The target was a cold shock domain-containing protein from a candidate division WOR-3 bacterium.

Target sequence: MTGKVKWFDTRKRYGYIAADDGNGDVFLHHSDIADETSQEFEPGQAVRFETSMTPYGRRALRVRPETPASGQT

Starting minibinder sequence: SRRERLVEEAILMVRAAVQAALVDGDPELVRLAERKLREVEAMRGQPAREVRRRAEEALDEVERRKQAKLRAQNQ

Modelled complex:
């Protein structure tokens, strides 16, 4: 599944993803970020992730940047 | 409507605090955040700025409680 980071609070280290074609926003926790290479997400950043259901909505798992189409210099 | 979207975004912020407390495994923090969520959800009929203000206060209170517990664990 794909989406874009809606917001991510860098102090609390959680936020939400706007899922691309889903049933609302998906919770993003820093502990669910796949790999050490992405510890920061900016609003609008494209991401790829899996979902799991919780009583308070979906939670994103194994979140990683989706490689965007590369801009040319 | 724009008001309804802004109200639901404010509620979503408080829902994030509940989900974070669940991941952290802190049942007292979960209970506090859940109470705050119910309070903000009950405000759906109010102006969006007021709902957002209460949601931000709720997040601040939950975060203060979390940080106080972390300091106590290390002290």
């Amino acid at each position: 599944m794909t989406g874009k980071v809606k917001w991510f609070d860098t102090r609390k280290r959680y936020g939400y993803i706007a899922a691309d074609d889903g049933n609302g926003d998906v919770f993003l926790h820093h502990s669910d970020i796949a790999d050490e290479t992405s510890q920061e997400f900016e609003p609008g950043q494209a991401v790829r992730f899996e979902t799991s259901m919780t009583p308070y909505g979906r939670r994103a798992l194994r979140v990683r940047p989706e490689t965007p189409a590369s801009g040319q210099t | 409507s724009r008001r309804e979207r802004l109200v639901e975004e404010a509620i979503l912020m408080v829902r994030a605090a509940v989900q974070a407390a669940l991941v952290d495994g802190d049942p007292e923090l979960v209970r506090l955040a859940e109470r705050k969520l119910r309070e903000v959800e009950a405000m759906r009929g109010q102006p969006a700025r007021e709902v957002r203000r209460r949601a931000e206060e709720a997040l601040d209170e939950v975060e203060r409680r979390k940080q106080a517990k972390l300091r106590a664990q290390n002290q």

Every structure and every verdict on binding here came from computation, not from experiment.

The first variant put leucine in place of Gln19, on the binder's first helix. The glutamine lay against the target's Phe27 and Tyr56, and hydrogen-bonded to Thr54 and the Tyr56 backbone. The mutation was predicted to be harmless, but brought no gain and was not kept. Leucine touched the same residues without the hydrogen bonds, so nonpolar contact may have made up for them.

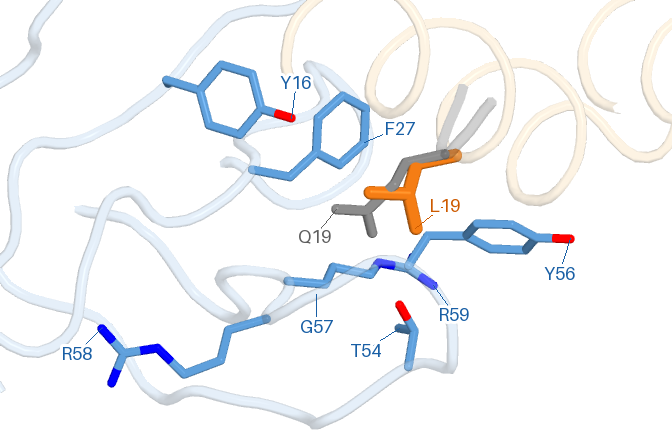
Leucine (orange) in place of binder Gln19 (gray), with target residues in blue, including Phe27, Thr54 and Tyr56. Throughout, dashed lines are the polar contacts of just the one model drawn; only those that persist from model to model count as bonds in the text.

A turn further along, glutamine went in place of Val23, which touched the target's His29 and Arg59. This variant scored below the starting design. Glutamine kept those neighbors and added hydrogen bonds to the target's Ser31 and Asp32, but the backbone of binder Ala16 lost its bond to target Tyr16. Perhaps the new bonds did not repay the cost of taking a polar group out of water.

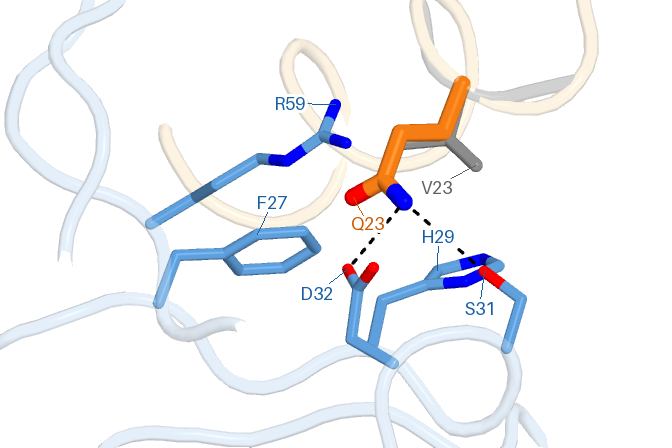
Glutamine in place of Val23, with the target's His29, Ser31, Asp32 and Arg59.

Next came leucine in place of Ala16, a first-helix residue nestled among the target's Tyr14, Tyr16 and Phe27. The mutation was expected to hurt. Leucine reached target Trp7 as well, but hydrogen bonds from binder Leu12 to target Tyr16 and from binder Gln19 to the target's Tyr56 backbone disappeared. The extra bulk probably shifted the helix on this aromatic surface.

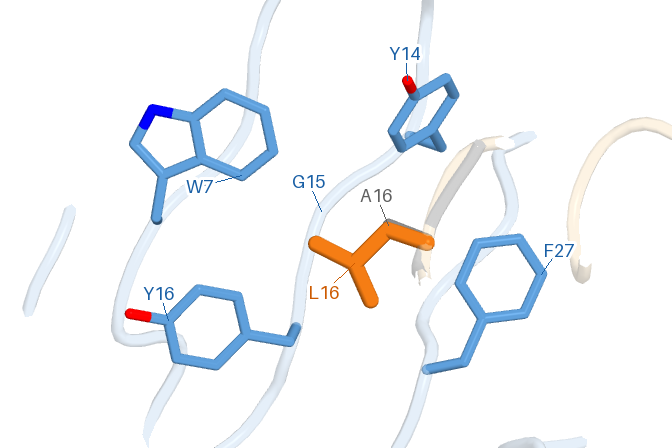
Leucine in place of Ala16, with the target's Trp7, Tyr14, Tyr16 and Phe27.

Tryptophan in place of Ala17 changed a residue that only grazed the target's Tyr14. It underperformed in silico. The large ring made little contact with target Lys12 or Tyr14, while the binder lost its backbone bonds to target Tyr16 and the contact between its Leu37 and target Tyr56. The ring seemed to disturb the fit without adding useful surface.

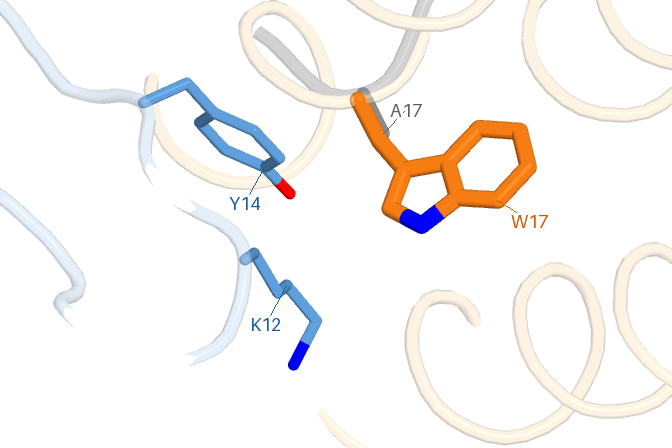
Tryptophan in place of Ala17, with the target's Lys12 and Tyr14.

On the second helix, methionine went in place of Leu37, which rested against the target's Tyr56. The variant scored level with the starting design and was set aside. Methionine met the same ring, though binder Arg15 slipped off it, suggesting that either hydrophobic side chain could serve.

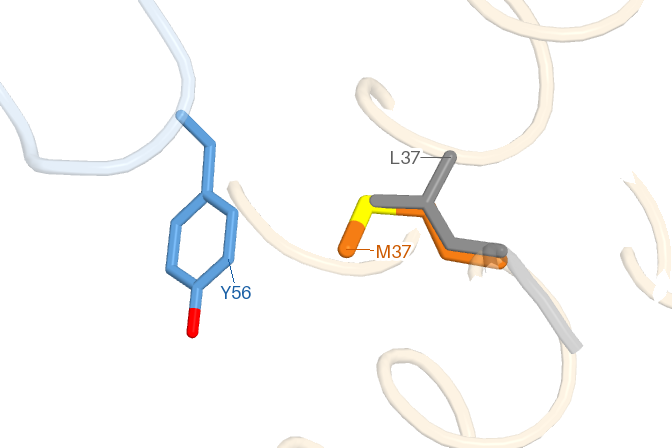
Methionine in place of Leu37, with the target's Tyr56.

Back on the first helix came glutamine in place of Leu12. The leucine touched the target's Tyr16 and Asp25, and its backbone hydrogen-bonded to that tyrosine. This variant outperformed the start in silico and became the best design so far. Glutamine stayed against Tyr16 and hydrogen-bonded to target Trp7 and Asp25, although the binder's backbone bonds to Tyr16 were lost. A plausible reason was the removal of a bulky, greasy group from beside a charged aspartate.

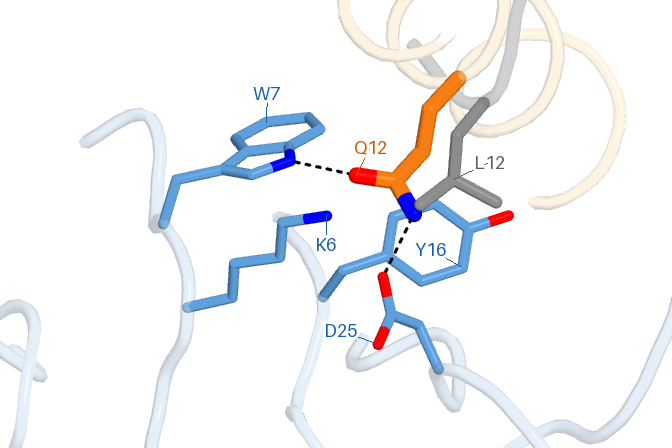
Glutamine in place of Leu12, with the target's Trp7, Tyr16 and Asp25.

With Gln12 carried forward, arginine was tried in place of Glu34, a second-helix residue that touched and hydrogen-bonded to the target's Tyr56. The result was inferior by the score. Arginine made the same kinds of contact, so these did not explain the drop, though the reversed charge may have mattered.

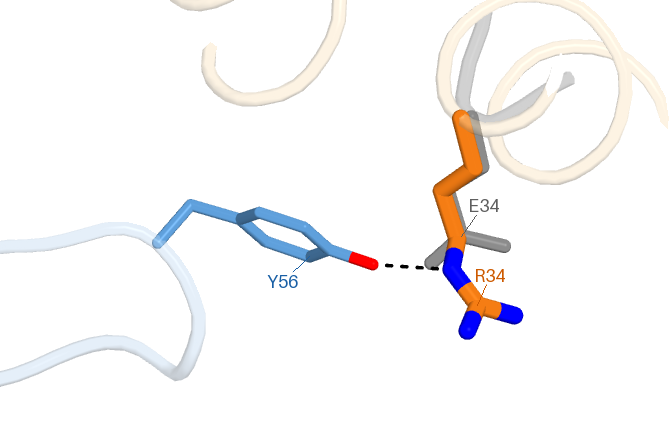
Arginine in place of Glu34, with the target's Tyr56.

Another variant had tryptophan in place of Val18, which met target Tyr56 from the first helix. The mutation was predicted to be harmful. Tryptophan still touched the tyrosine, but binder Arg15 no longer did, and binder Gln19 lost its hydrogen bonds to the target's Thr54 and Tyr56. The larger side chain probably crowded the residues gathered around that ring.

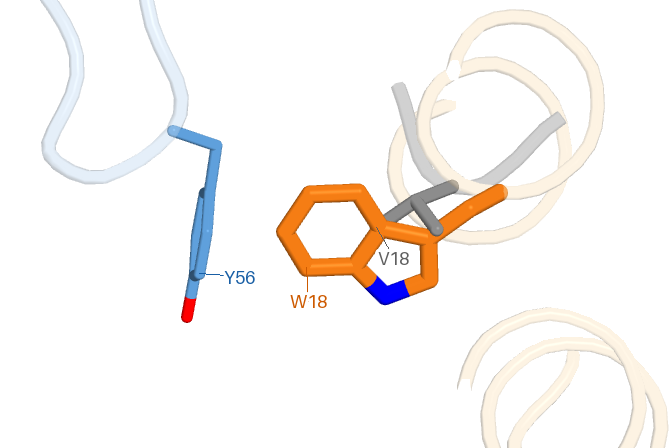
Tryptophan in place of Val18, with the target's Tyr56.

Isoleucine then went in place of Ala16, which by now contacted the target's Trp7 along with Tyr14, Tyr16 and Phe27. It scored far below the best design so far. Isoleucine missed Trp7, and binder Gln12 lost its hold on target Trp7, Tyr16 and Asp25. As with leucine, the likely trouble was size: alanine seemed to let the helix lie close to the rings.

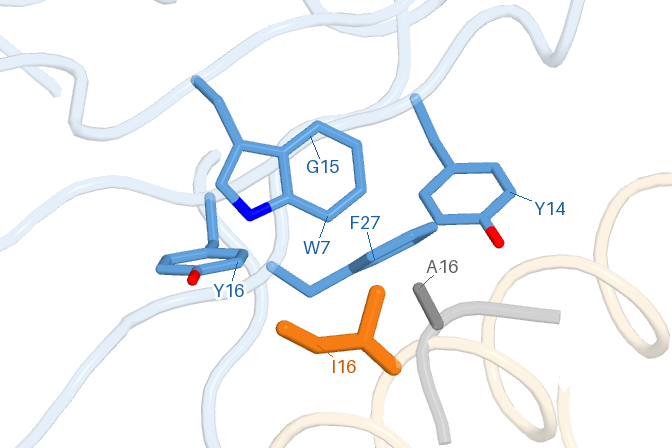
Isoleucine in place of Ala16, with the target's Trp7, Tyr14, Tyr16 and Phe27.

Lysine in place of Arg15 altered a first-helix residue that leaned on the target's Tyr56. This was expected to hurt. Lysine kept the positive charge but only brushed target Tyr16 and Tyr56, which suggested that arginine's reach or its flat guanidinium group mattered beyond charge alone.

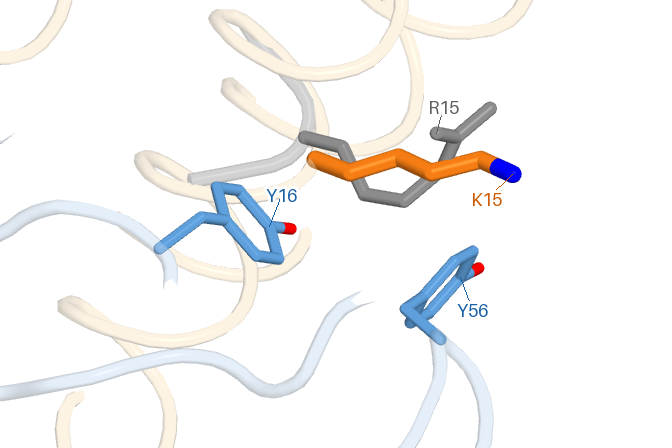
Lysine in place of Arg15, with the target's Tyr16 and Tyr56.

Leucine was also tried in place of Arg15, that same neighbor of target Tyr56. The variant was far inferior by the score. It could not be placed reliably on the target, so there were no trustworthy contacts to explain the result.

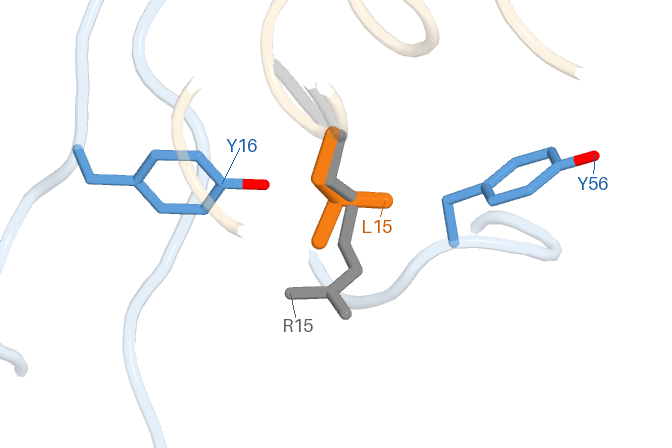
Leucine in place of Arg15, overlaid on the earlier design's pose, with the target's Tyr16 and Tyr56.

Proline in place of Arg15 again exchanged the side chain lying against target Tyr56. It underperformed by a wide margin in silico. Proline scarcely reached the target's Tyr16 or Tyr56, and binder Gln12 and Ala16 lost touch with target Trp7, although Ala16 regained its backbone bond to Tyr16. Losing arginine's contact was probably compounded by proline's tendency to distort a helix.

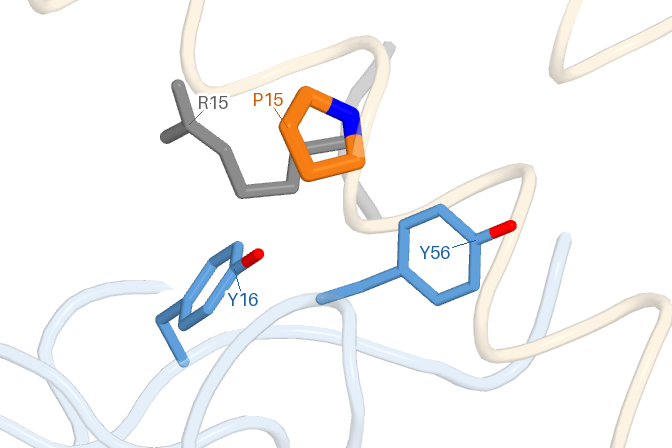
Proline in place of Arg15, with the target's Tyr16 and Tyr56.

Leucine in place of Gln19 returned, now alongside Gln12. Here Gln19 touched the target's Phe27, Thr54 and Tyr56, with hydrogen bonds to the threonine and the tyrosine's backbone. The variant scored about even with the best design so far and was not adopted. Leucine covered the same residues, and binder Asp24 gained a hydrogen bond to target His29. Filling this space appeared to matter more than doing so with a polar group.

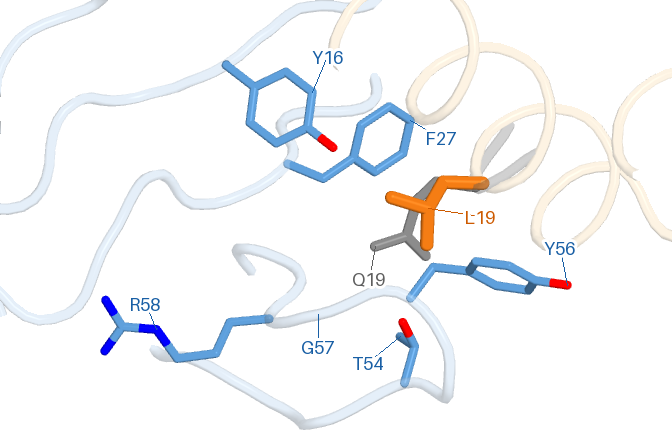
Leucine in place of Gln19, with the target's Phe27, Thr54 and Tyr56.

On the third helix, methionine went in place of Leu59, which only skimmed the target's Lys12 and Tyr14. The variant was superior by the score and became the best design so far. Methionine settled against target Trp7, Lys12 and Tyr14, and binder Asp60 formed a salt bridge with that lysine. Its longer, unbranched chain probably reached a surface that leucine could not, and sulfur often sits well against aromatic rings.

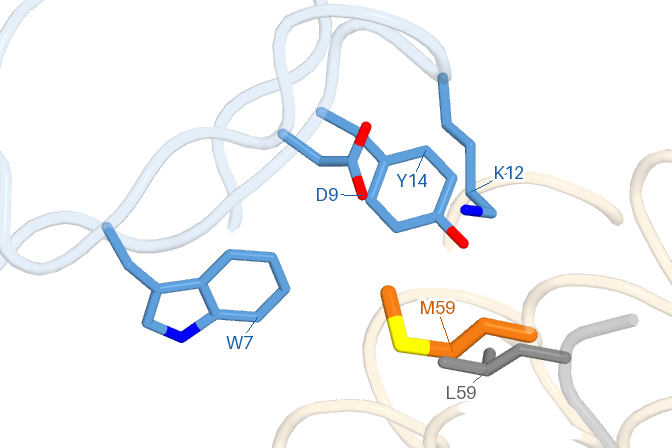
Methionine in place of Leu59, with the target's Trp7, Lys12 and Tyr14.

With Gln12 and Met59 both retained, serine went in place of Ala20, a first-helix contact of the target's Tyr14. It was predicted to be harmless, with no advantage, so alanine stayed. Serine touched the same ring and made no new hydrogen bond to the target, apparently acting as just another small residue.

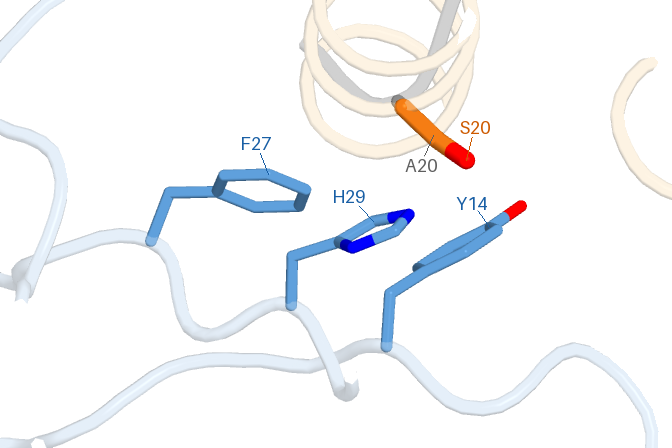
Serine in place of Ala20, with the target's Tyr14, Phe27 and His29.

Aspartate in place of Glu63 shortened a third-helix side chain that lay against the target's Lys12. This was expected neither to help nor to hurt, and glutamate remained. Aspartate still reached the lysine, so the exact length of the acid seemed unimportant.

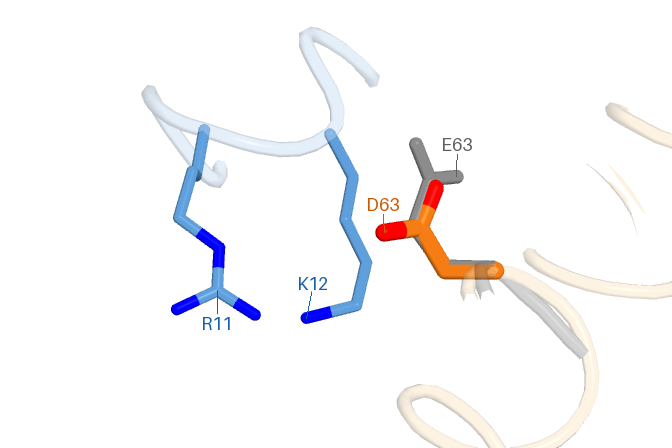
Aspartate in place of Glu63, with the target's Arg11 and Lys12.

Nearby, glutamate went in place of Asp60, the salt-bridge partner of target Lys12. The variant scored on a par with the best design so far and was not kept. Glutamate paired with target Arg11 as well as Lys12, while binder Met13 lost contact with target Trp7. The gain and loss may have cancelled, or the added bridge may have been worth little.

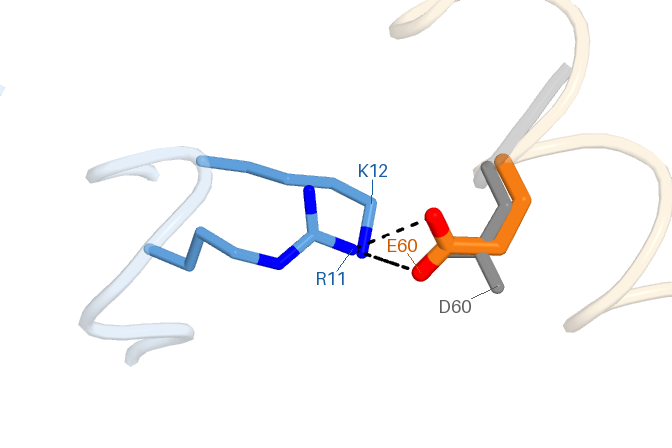
Glutamate in place of Asp60, with the target's Arg11 and Lys12.

Then came alanine in place of Gln12, which touched the target's Tyr16 and hydrogen-bonded to Trp7 and Asp25. The mutation was predicted to be harmless, though no improvement, and glutamine stayed. Alanine still touched Tyr16, and the binder's backbone bonds to that tyrosine returned at positions 12 and 16. Glutamine's own bonds thus looked replaceable, and its earlier benefit may have come largely from removing leucine.

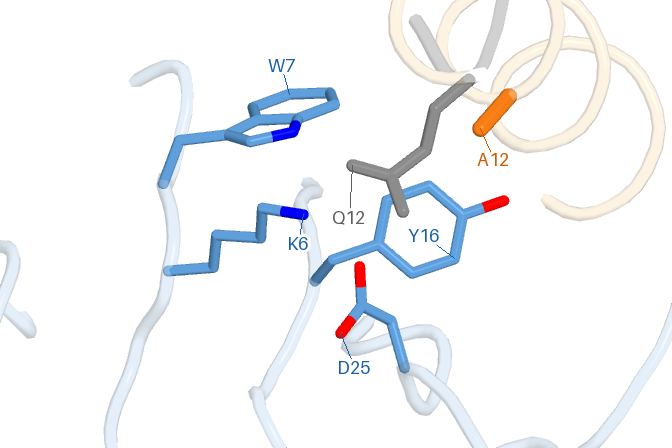
Alanine in place of Gln12, with the target's Trp7, Tyr16 and Asp25.

Glutamate was tried in place of Ala17, which had only a faint contact with the target's Tyr14. It scored below the best design so far. Glutamate touched and hydrogen-bonded to Tyr14, and both it and binder Glu63 formed salt bridges with target Lys12. However, binder Met13 came away from target Trp7, and Met59 from both Trp7 and Tyr14. As with tryptophan here, a larger residue seemed to cost more elsewhere than it gained locally.

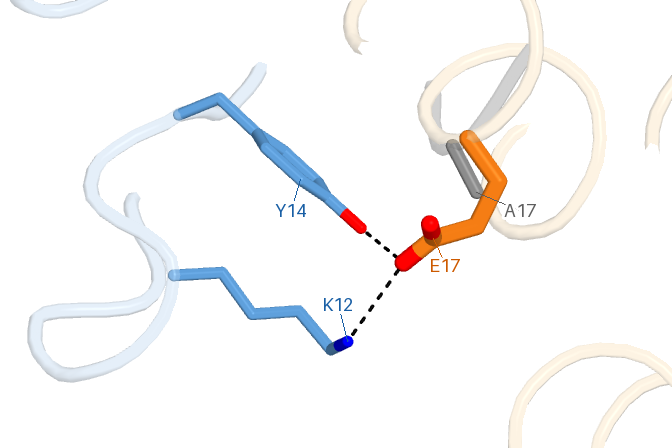
Glutamate in place of Ala17, with the target's Lys12 and Tyr14.

The best design overall carried glutamine in place of Leu12 and methionine in place of Leu59. It scored far above the start, and its interface was predicted with confidence.

Final sequence: SRRERLVEEAIQMVRAAVQAALVDGDPELVRLAERKLREVEAMRGQPAREVRRRAEEAMDEVERRKQAKLRAQNQ

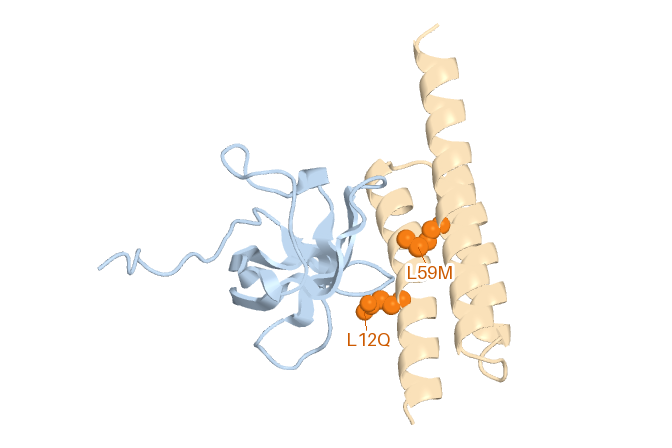
The final complex, with the target pale blue, the binder pale orange, and binder Gln12 and Met59 as orange spheres.

Taken together, the predictions favored a first helix lying close against the target's aromatic patch of Trp7, Tyr14, Tyr16 and Phe27. On the binder, that meant alanine at 16 and 17, alanine or serine at 20, and glutamine or alanine at 12 in preference to leucine. Met13 touched the target's Trp7, and a flexible Met59 reached the same patch from the third helix. Beside it, either acidic residue served at 60 and 63, facing target Lys12.

Around the target's Tyr56, the predictions favored binder Arg15, a compact Val18 and an acidic Glu34, with glutamine or leucine at 19 and leucine or methionine at 37. Binder Leu22 also touched that ring but was never varied. At binder position 23, facing target His29, valine was preferred to glutamine.

The changes to avoid, by these predictions, were added bulk at binder positions 16, 17 and 18, replacement of Arg15, and arginine at 34. New hydrogen bonds and salt bridges did not by themselves improve predicted binding, and appeared to count for less than preserving a close fit against the target's aromatic rings.